The surface that the binder covered on KaiB 1, a protein from Methylobacteriaceae, centred on a largely hydrophobic loop with exposed backbone groups. A short helix lay on one side of it, and a strand and another helix lay on the other. The binder was a nanobody of 123 residues, numbered here sequentially along the chain rather than by an antibody scheme.

Target sequence: MSGGIAPSGAQDRYSLRLFVAGTAPRSLRAVEFLRRVCETHIPNRYELEIVDIYQQPDLAERDGILAAPTLLKVAPLPERRISGDLLDEDRLLRVLEIDPAMEAR

Starting nanobody: DVQLVESGGGLVQPGGSLRLSCAASGRTSSIYAMGWFRQAPGKEREFIGAINWSSGSTYYALSEKGRFTISRDNSKNTLYLQMNSLRPEDTAVYYCAAEAYGRSSSGIRHRYWGQGTLVTVSS

Co-folded model of the target and the binder:
């Protein structure tokens, strides 16, 4: 039981911030979609922060967010950003430079 | 493409007021949101606030909410920043930014910037 502590690849951990606008259906779809993409491709290798730009404007200020939805990969560097329709899995992985496999050949 | 031109900057005394304008042109029907940033000498660019273009909903950096007001005039495709109770630390180049959909059907928004307008607050 004590062995399941740290995920492998801690140095490959992705730090993601998803900026949303309220509880609109579009915001809920973006959250659910992103969670599914991360669980499919980088399970146990990510941290996801959800920020509502209207209720937590100081957090959106930190990243200069003009509008939701916007997804920001804060780590690993370089920082990457994608705004608008986030419901395209292949584009999400490509633009954010998410690498699902390290040992695949 | 969207082009943005700021105007209204200049020299103002502490305690004064100033209204900046940002005129948008080009593919203005694709604009989703606009906002204001500023950059003081030797500092990183900082966010002031943004407005959703269709709904008019705004949000502000916490430190600026009481003194600065963002508004827009959709018929003129113009964004405004009303600045009151100006202080010397408000001296900066003020930038307008927009997020607008591109020509593709991808639904991806792109960020556009104006050239900036200088505001100097000095006695």
């Amino acid at each position: 039981m004590s062995g399941g502590i740290a995920p492998s690849g801690a140095q490959d951990r992705y730090s993601l911030r998803l900026f949303v606008a309220g509880t609109a259906p579009r915001s809920l779809r973006a959250v659910e979609f992103l969670r599914r993409v991360c669980e499919t491709h980088i399970p146990n290798r990510y941290e996801l922060e959800i920020v509502d730009i209207y209720q937590q404007p100081d957090l959106a200020e930190r990243d200069g967010i003009l509008a939701a939805p916007t997804l920001l990969k804060v780590a690993p560097l370089p920082e990457r950003r994608i705004s608008g329709d986030l419901l395209d899995e292949d584009r999400l992985l490509r633009v954010l430079e998410i690498d699902p496999a390290m040992e695949a050949r | 493409d969207v082009q943005l031109v700021e105007s209204g900057g200049g020299l103002v005394q502490p305690g004064g007021s100033l209204r900046l304008s940002c005129a948008a042109s080009g593919r203005t029907s694709s604009i989703y949101a606009m906002g204001w940033f500023r950059q003081a000498p030797g500092k990183e660019r900082e966010f002031i606030g943004a407005i959703n273009w269709s709904s008019g909903s705004t949000y502000y950096a916490l430190s600026e909410k009481g003194r600065f007001t963002i508004s827009r005039d959709n018929s003129k495709n113009t964004l405004y920043l009303q600045m009151n109770s100006l202080r010397p630390e408000d001296t900066a180049v003020y930038y307008c930014a927009a997020e607008a959909y591109g020509r593709s059907s991808s639904g991806i928004r792109h960020r556009y910037w104006g050239q900036g307008t200088l505001v100097t607050v000095s006695s």

At the outset, nanobody residues F37, A50, E99 and R111 surrounded L66 in the target's loop. CDR2 lay against target I53 and Y54, the framework met target E61, and CDR3 ran alongside target residues 82 to 85. Each step made one replacement in the parent sequence, meaning the best design up to that point. All structures and effects came from computing and comparing predicted complexes, and none was measured.

Relative to the parent sequence, A33M in CDR1 made the predicted interaction with the target far weaker. The alanine had only grazed target L66 and A67, and with methionine the nanobody could not be placed reliably. There was probably too little room for a long side chain.

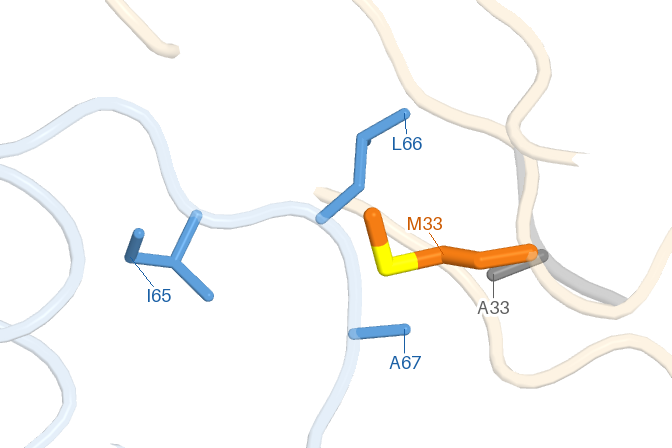
Nanobody replacement A33M overlaid on the parent's pose, with the old side chain in gray, the new one in orange and target I65, L66 and A67 in blue. Dashes in these pictures mark polar contacts in a single prediction; the description keeps to bonds found in a majority of the models.

All told, the E99L variant, altered in CDR3, was predicted to bind much more weakly. The glutamate had rested against target L66, a seemingly natural partner for leucine, yet no dependable complex emerged. Its charge or polarity may have mattered as well as its packing.

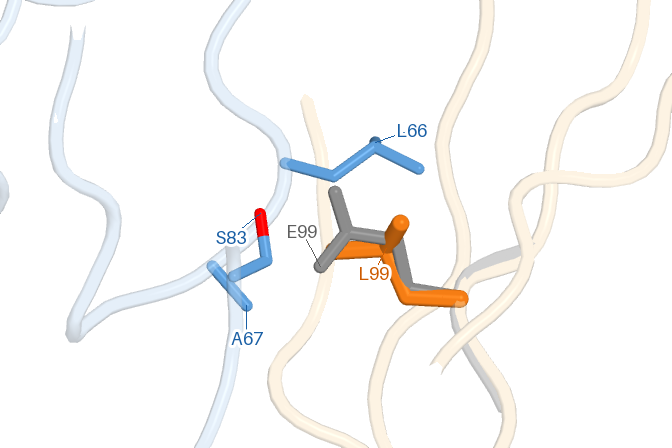
E99L overlaid on the parent's pose, beside target L66, A67 and S83.

Against the parent sequence, I108Y in CDR3 made the nanobody a far poorer predicted binder. Isoleucine had packed against target I82 and R91, where strand met helix. The variant's placement was uncertain, perhaps because a broad aromatic ring did not fit there.

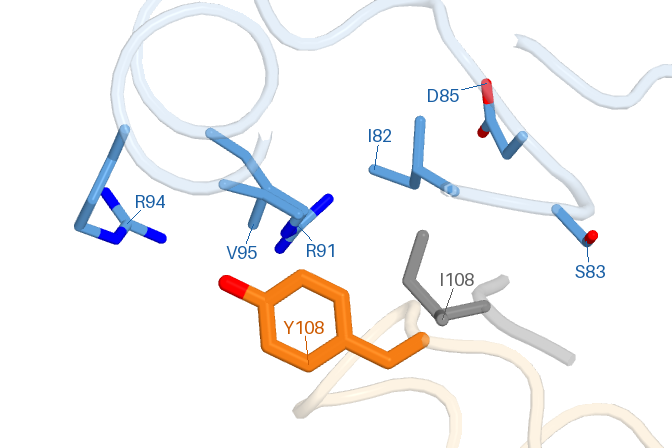
I108Y overlaid on the parent's pose, near target I82, R91 and V95.

I108N, compared with the same parent, was predicted to reduce affinity sharply. It too gave no trustworthy arrangement. Asparagine is compact but polar, so bulk alone could not explain both results, and the patch around target I82 seemed to favor isoleucine's hydrophobicity and shape together.

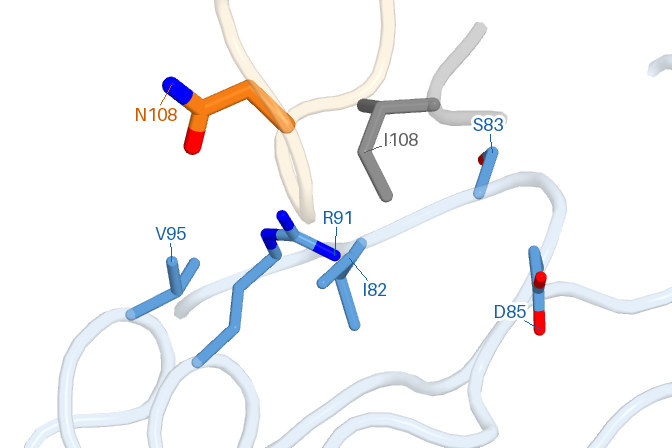
I108N overlaid on the parent's pose, near target I82, D85 and R91.

Upon Y59F in CDR2, the complex was expected to form far less readily. The tyrosine had lain against target I53, Y54 and A60 while hydrogen bonding to the backbone of target I65. Phenylalanine lacks only the hydroxyl, yet it left the binding mode unresolved, which suggested that this bond was important.

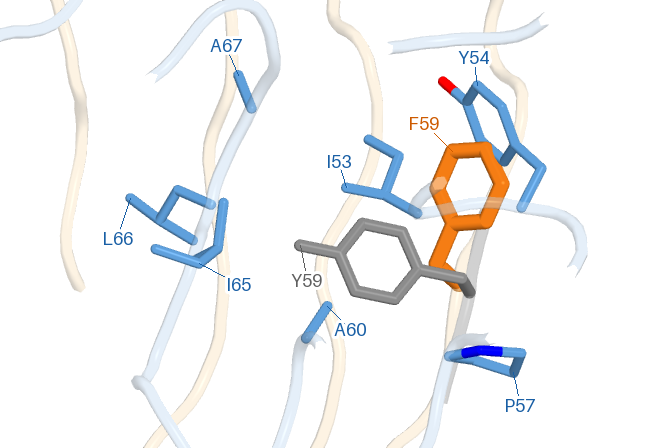
Y59F overlaid on the parent's pose, among target I53, Y54, A60 and I65.

The model's output for R111G in CDR3 was severely impaired binding. Arginine had hydrogen bonded to the backbone of target G64 and pressed on target L66, despite the like charge of target R81 nearby. Glycine yielded no credible complex, so those contacts apparently outweighed any repulsion.

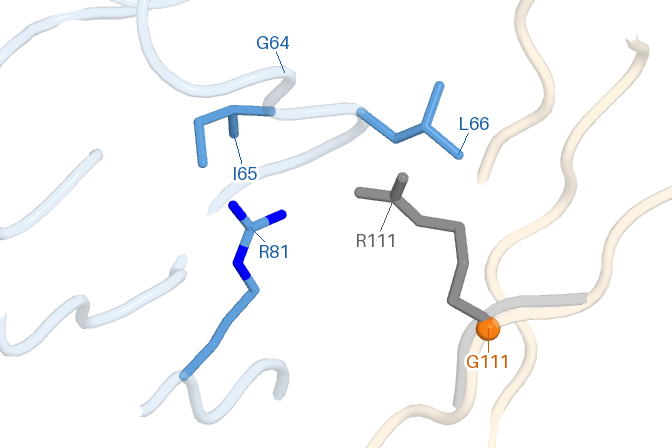
R111G overlaid on the parent's pose, with target G64, L66 and R81.

Relative to the parent sequence, G35I in CDR1 greatly weakened the computed interaction. The glycine had sat just within reach of target L66, and the variant could not be positioned with confidence. A branched side chain plausibly took up space that the target's leucine needed.

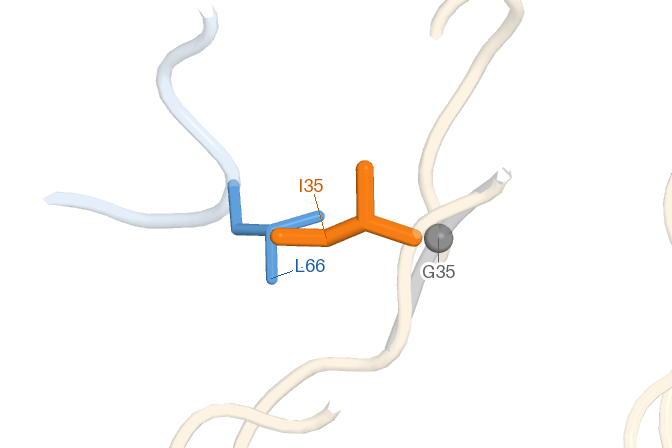
G35I overlaid on the parent's pose, next to target L66.

Overall, the Y59W variant bound far more weakly in the prediction. Tryptophan kept the packing against target I53, Y54 and A60 and extended it to I65 and L66, but lost the hydrogen bond to the I65 backbone. Elsewhere, nanobody L62 reached target P57, while nanobody F47, S57 and R109 lost contacts with target G64, Y54 and A67, respectively. A larger ring seemed a poor substitute for a well-placed polar group.

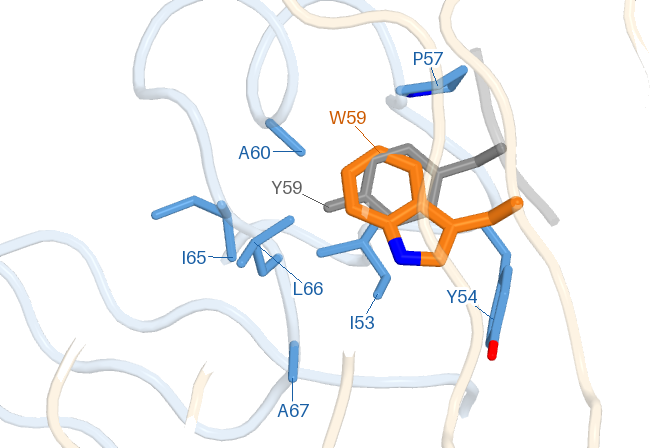
Y59W among target I53, Y54, A60, I65 and L66.

Set against the parent sequence, S57L in CDR2 made the nanobody a better predicted binder. Both serine and leucine packed against target Y54, so the partner stayed the same, but leucine probably offered the aromatic ring more nonpolar surface. This step's variant became the parent sequence.

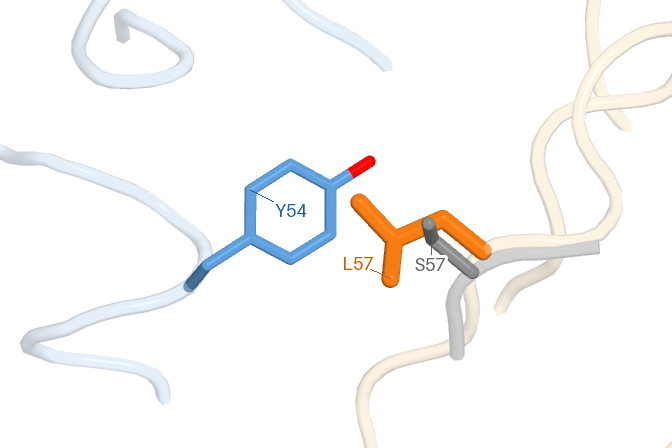
S57L beside target Y54.

E99G, compared with this new parent, was predicted to lower affinity greatly. It removed the side chain that had touched target L66, and no reliable pose was found. As neither leucine nor glycine could stand in, the position appeared to need both reach and a polar or charged tip.

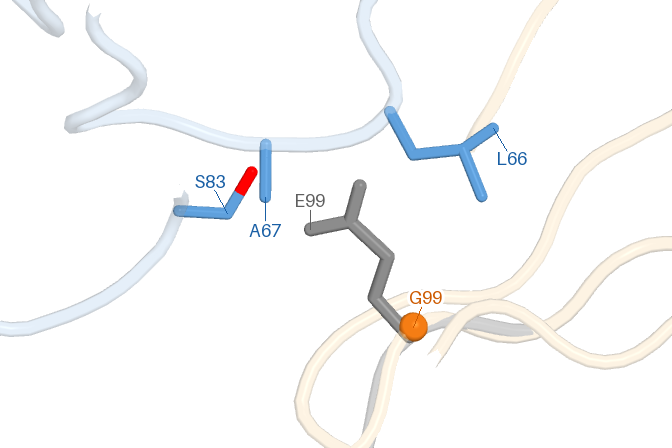
E99G overlaid on the parent's pose, beside target L66, A67 and S83.

With G35F, the modelled complex formed much less readily. The glycine's faint contact with target L66 gave way to an uncertain arrangement, as it had with isoleucine. Both results suggested that the empty space above a glycine can itself be part of a pocket.

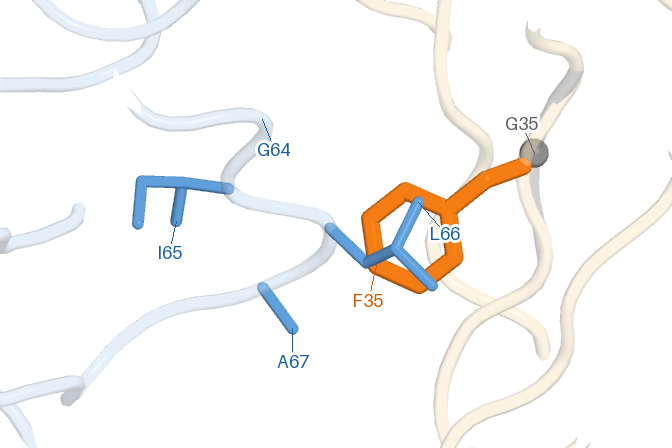
G35F overlaid on the parent's pose, facing target G64, I65, L66 and A67.

For R109L in CDR3, the model indicated improved binding. Arginine had hydrogen bonded to the backbone of target A67 and P69, packed against target S83 and G84, and paired its own backbone with that of S83. Leucine instead packed against target R81 and formed a backbone-to-backbone hydrogen bond with it, and the pose shifted. Nanobody Y32 gained hydrogen bonds to target S83 and to the backbone of target A68 and P69. Meanwhile, nanobody F37 and F47 drew away from target G64, and nanobody L57 from target Y54.

The benefit may have come from this rearrangement more than from leucine's own packing, with CDR3 settling two residues along the target's strand and Y32 taking over the arginine's role at the loop. R109L was carried forward alongside S57L.

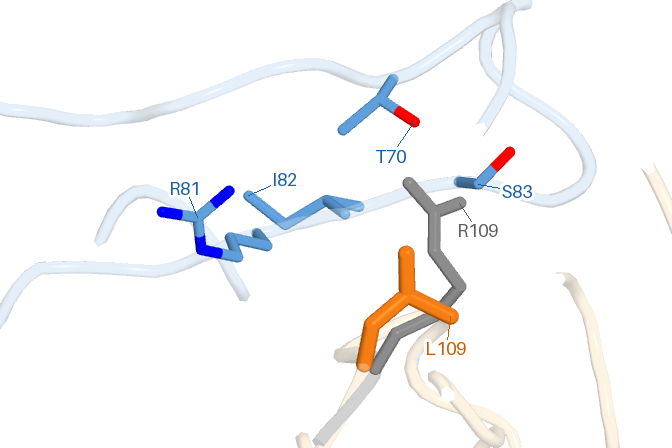
R109L, with the previous nanobody overlaid on the new pose, near target T70, R81, I82 and S83.

Relative to the updated parent sequence, G107V in CDR3 made the predicted interaction weaker. In the shifted pose, the glycine shared a backbone hydrogen bond with target S83. Valine kept that bond and added packing against target I82, L86, R91 and V95, so the contacts did not explain the loss. One possibility was strain, since valine allows fewer backbone conformations than glycine.

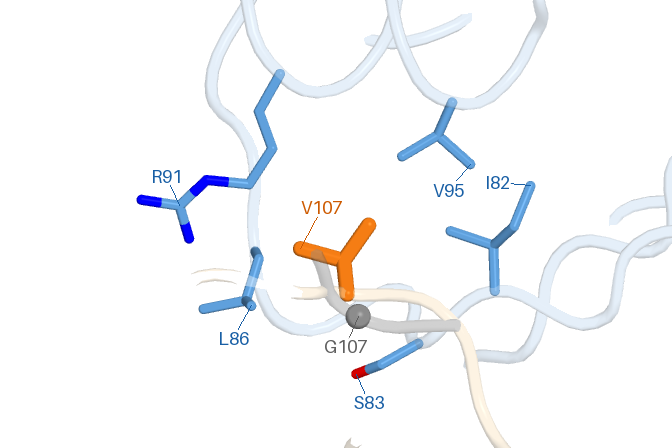
G107V among target I82, S83, L86, R91 and V95.

Taken as a whole, the G107Q variant was computed to bind far more weakly. Glutamine lay against target I82 and R91, but the backbone bond to target S83 disappeared. Nanobody Y32 also lost its hold on target S83 and its bond to the A68 backbone. A long side chain here apparently disturbed the neighboring hydrogen bond network.

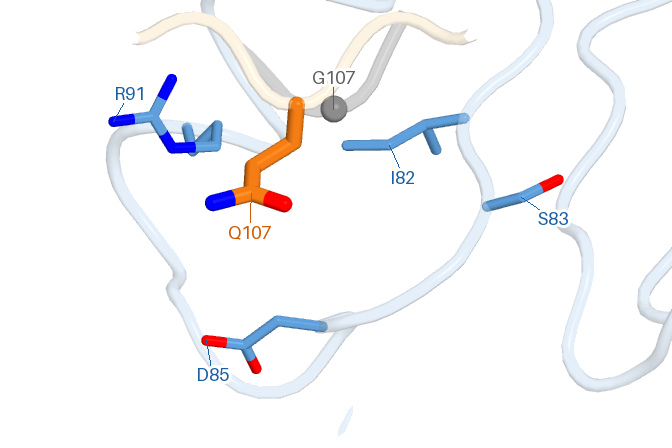
G107Q near target I82, S83, D85 and R91.

Relative to the parent sequence, L57D left the nanobody a roughly equivalent predicted binder. Since the shift, leucine had only brushed target Y54, and aspartate did the same. A position that had mattered in one pose thus seemed to matter little in another. The parent kept its leucine.

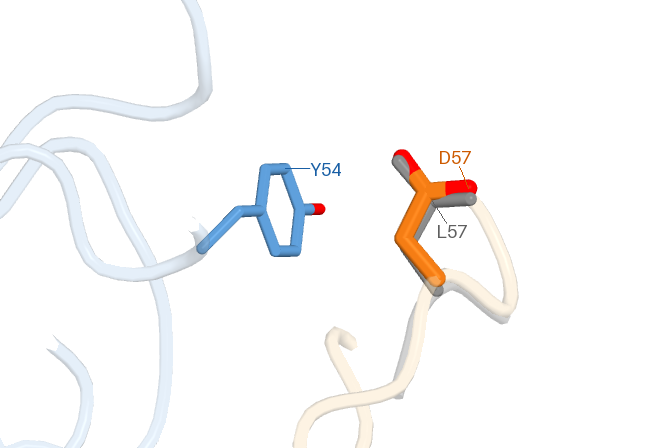
L57D beside target Y54.

I108M, compared with the parent sequence, was predicted to reduce affinity steeply. Isoleucine by now sat against target R80 and V95, whereas methionine met target I82. Nanobody Y32 lost its contacts with target S83 and P69 and bonded to target R26, while nanobody A33 and A61 gained packing against target A67 and E61, respectively. Together with the earlier tyrosine and asparagine results, this suggested that a compact, branched hydrophobic side chain helped hold CDR3 in place.

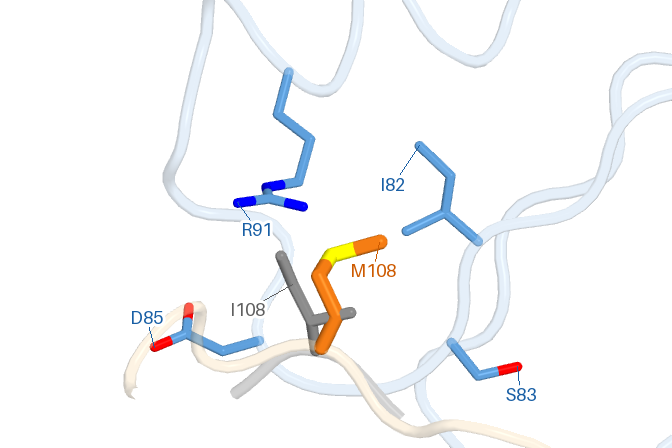
I108M, with the previous nanobody overlaid on the new pose, near target I82, S83, D85 and R91.

Upon R111W, the complex was predicted to form far less readily. Arginine had still been bonding to the backbone of target G64 and touching target L66, and the variant had no well-defined pose. Tryptophan supplied the bulk that glycine lacked, but probably could not mimic a flexible arm ending in hydrogen bond donors.

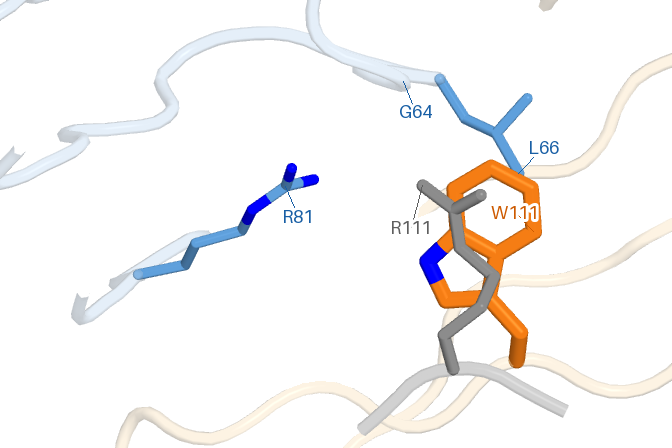
R111W with target G64, L66 and R81.

The model's result for Y59N was essentially unaltered binding. Asparagine retained packing against target I53 and Y54, gave up that against A60, I65 and L66, and hydrogen bonded to the backbone of target L66 instead of I65. Nanobody F47 also gained contact with target L66, and the backbone of nanobody T58 bonded to target Y54. Although phenylalanine and tryptophan had been tried in an earlier parent, the comparison suggested that bonding to the loop's backbone counted for more than an aromatic ring. The parent kept its tyrosine.

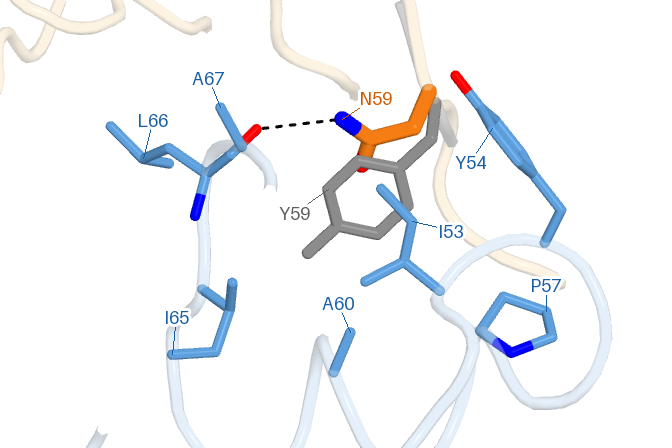
Y59N among target I53, Y54, I65 and L66.

Relative to the parent sequence, L109Y made the computed interaction much weaker. Leucine had packed against target R81 and paired with its backbone, but with tyrosine no convincing complex was obtained. The rigid ring may have been too wide for a position that had accommodated both leucine and flexible arginine.

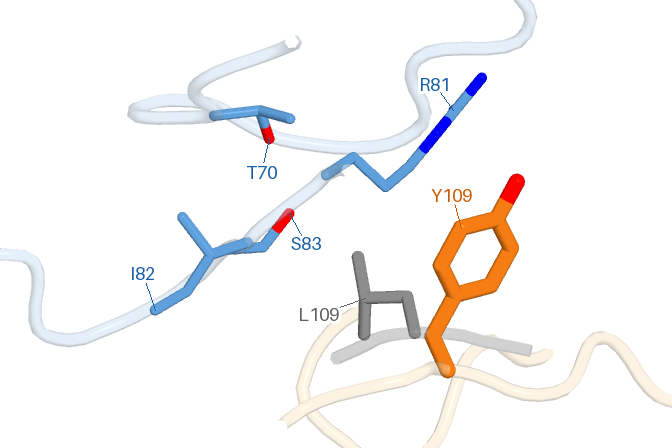
L109Y near target T70, R81, I82 and S83.

The best design overall carried S57L and R109L. It was predicted to bind far better than the starting nanobody, and its interface was modelled with confidence.

Final nanobody: DVQLVESGGGLVQPGGSLRLSCAASGRTSSIYAMGWFRQAPGKEREFIGAINWSSGLTYYALSEKGRFTISRDNSKNTLYLQMNSLRPEDTAVYYCAAEAYGRSSSGILHRYWGQGTLVTVSS

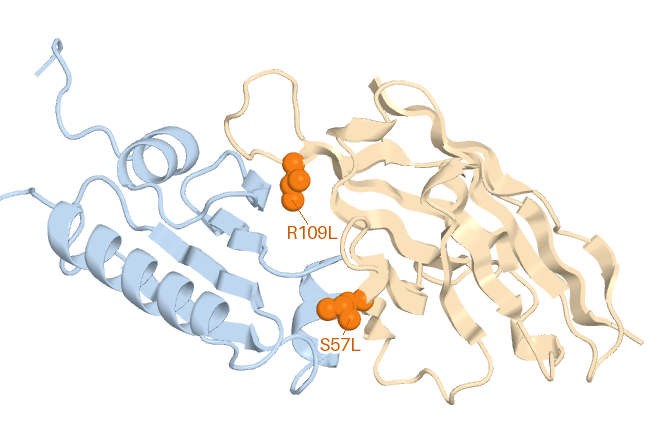
The whole final complex, with the target in pale blue, the nanobody in pale orange and the side chains that differ from the start as orange spheres.

The predictions favored a binder that enclosed target L66 without crowding it. Nanobody A33, F37, A50, Y59, E99 and R111 formed that enclosure, with small residues preferred at 33 and 35. Glutamate was favored at 99, where it made a salt bridge with target R81 in the final design, and arginine at 111, where it reached the backbone of target G64. Nanobody position 59 appeared to need a side chain able to hydrogen bond to the loop's backbone, as tyrosine and asparagine did. Nanobody Y32, N52 and Y101 supplied further bonds to the target's backbone, though they were never varied.

Along the target's strand, the predictions favored glycine at nanobody position 107, isoleucine at 108 and leucine at 109, with backbone pairing to target S83 and R81. Leucine at 57 helped while it lay against target Y54, but the position accepted aspartate once the pose had moved. The replacements to avoid in the nanobody were those that added bulk at 33, 35 or 107, put tyrosine at 108 or 109, exchanged the isoleucine at 108 for a polar or unbranched residue, or gave up the polar contacts of 59, 99 and 111.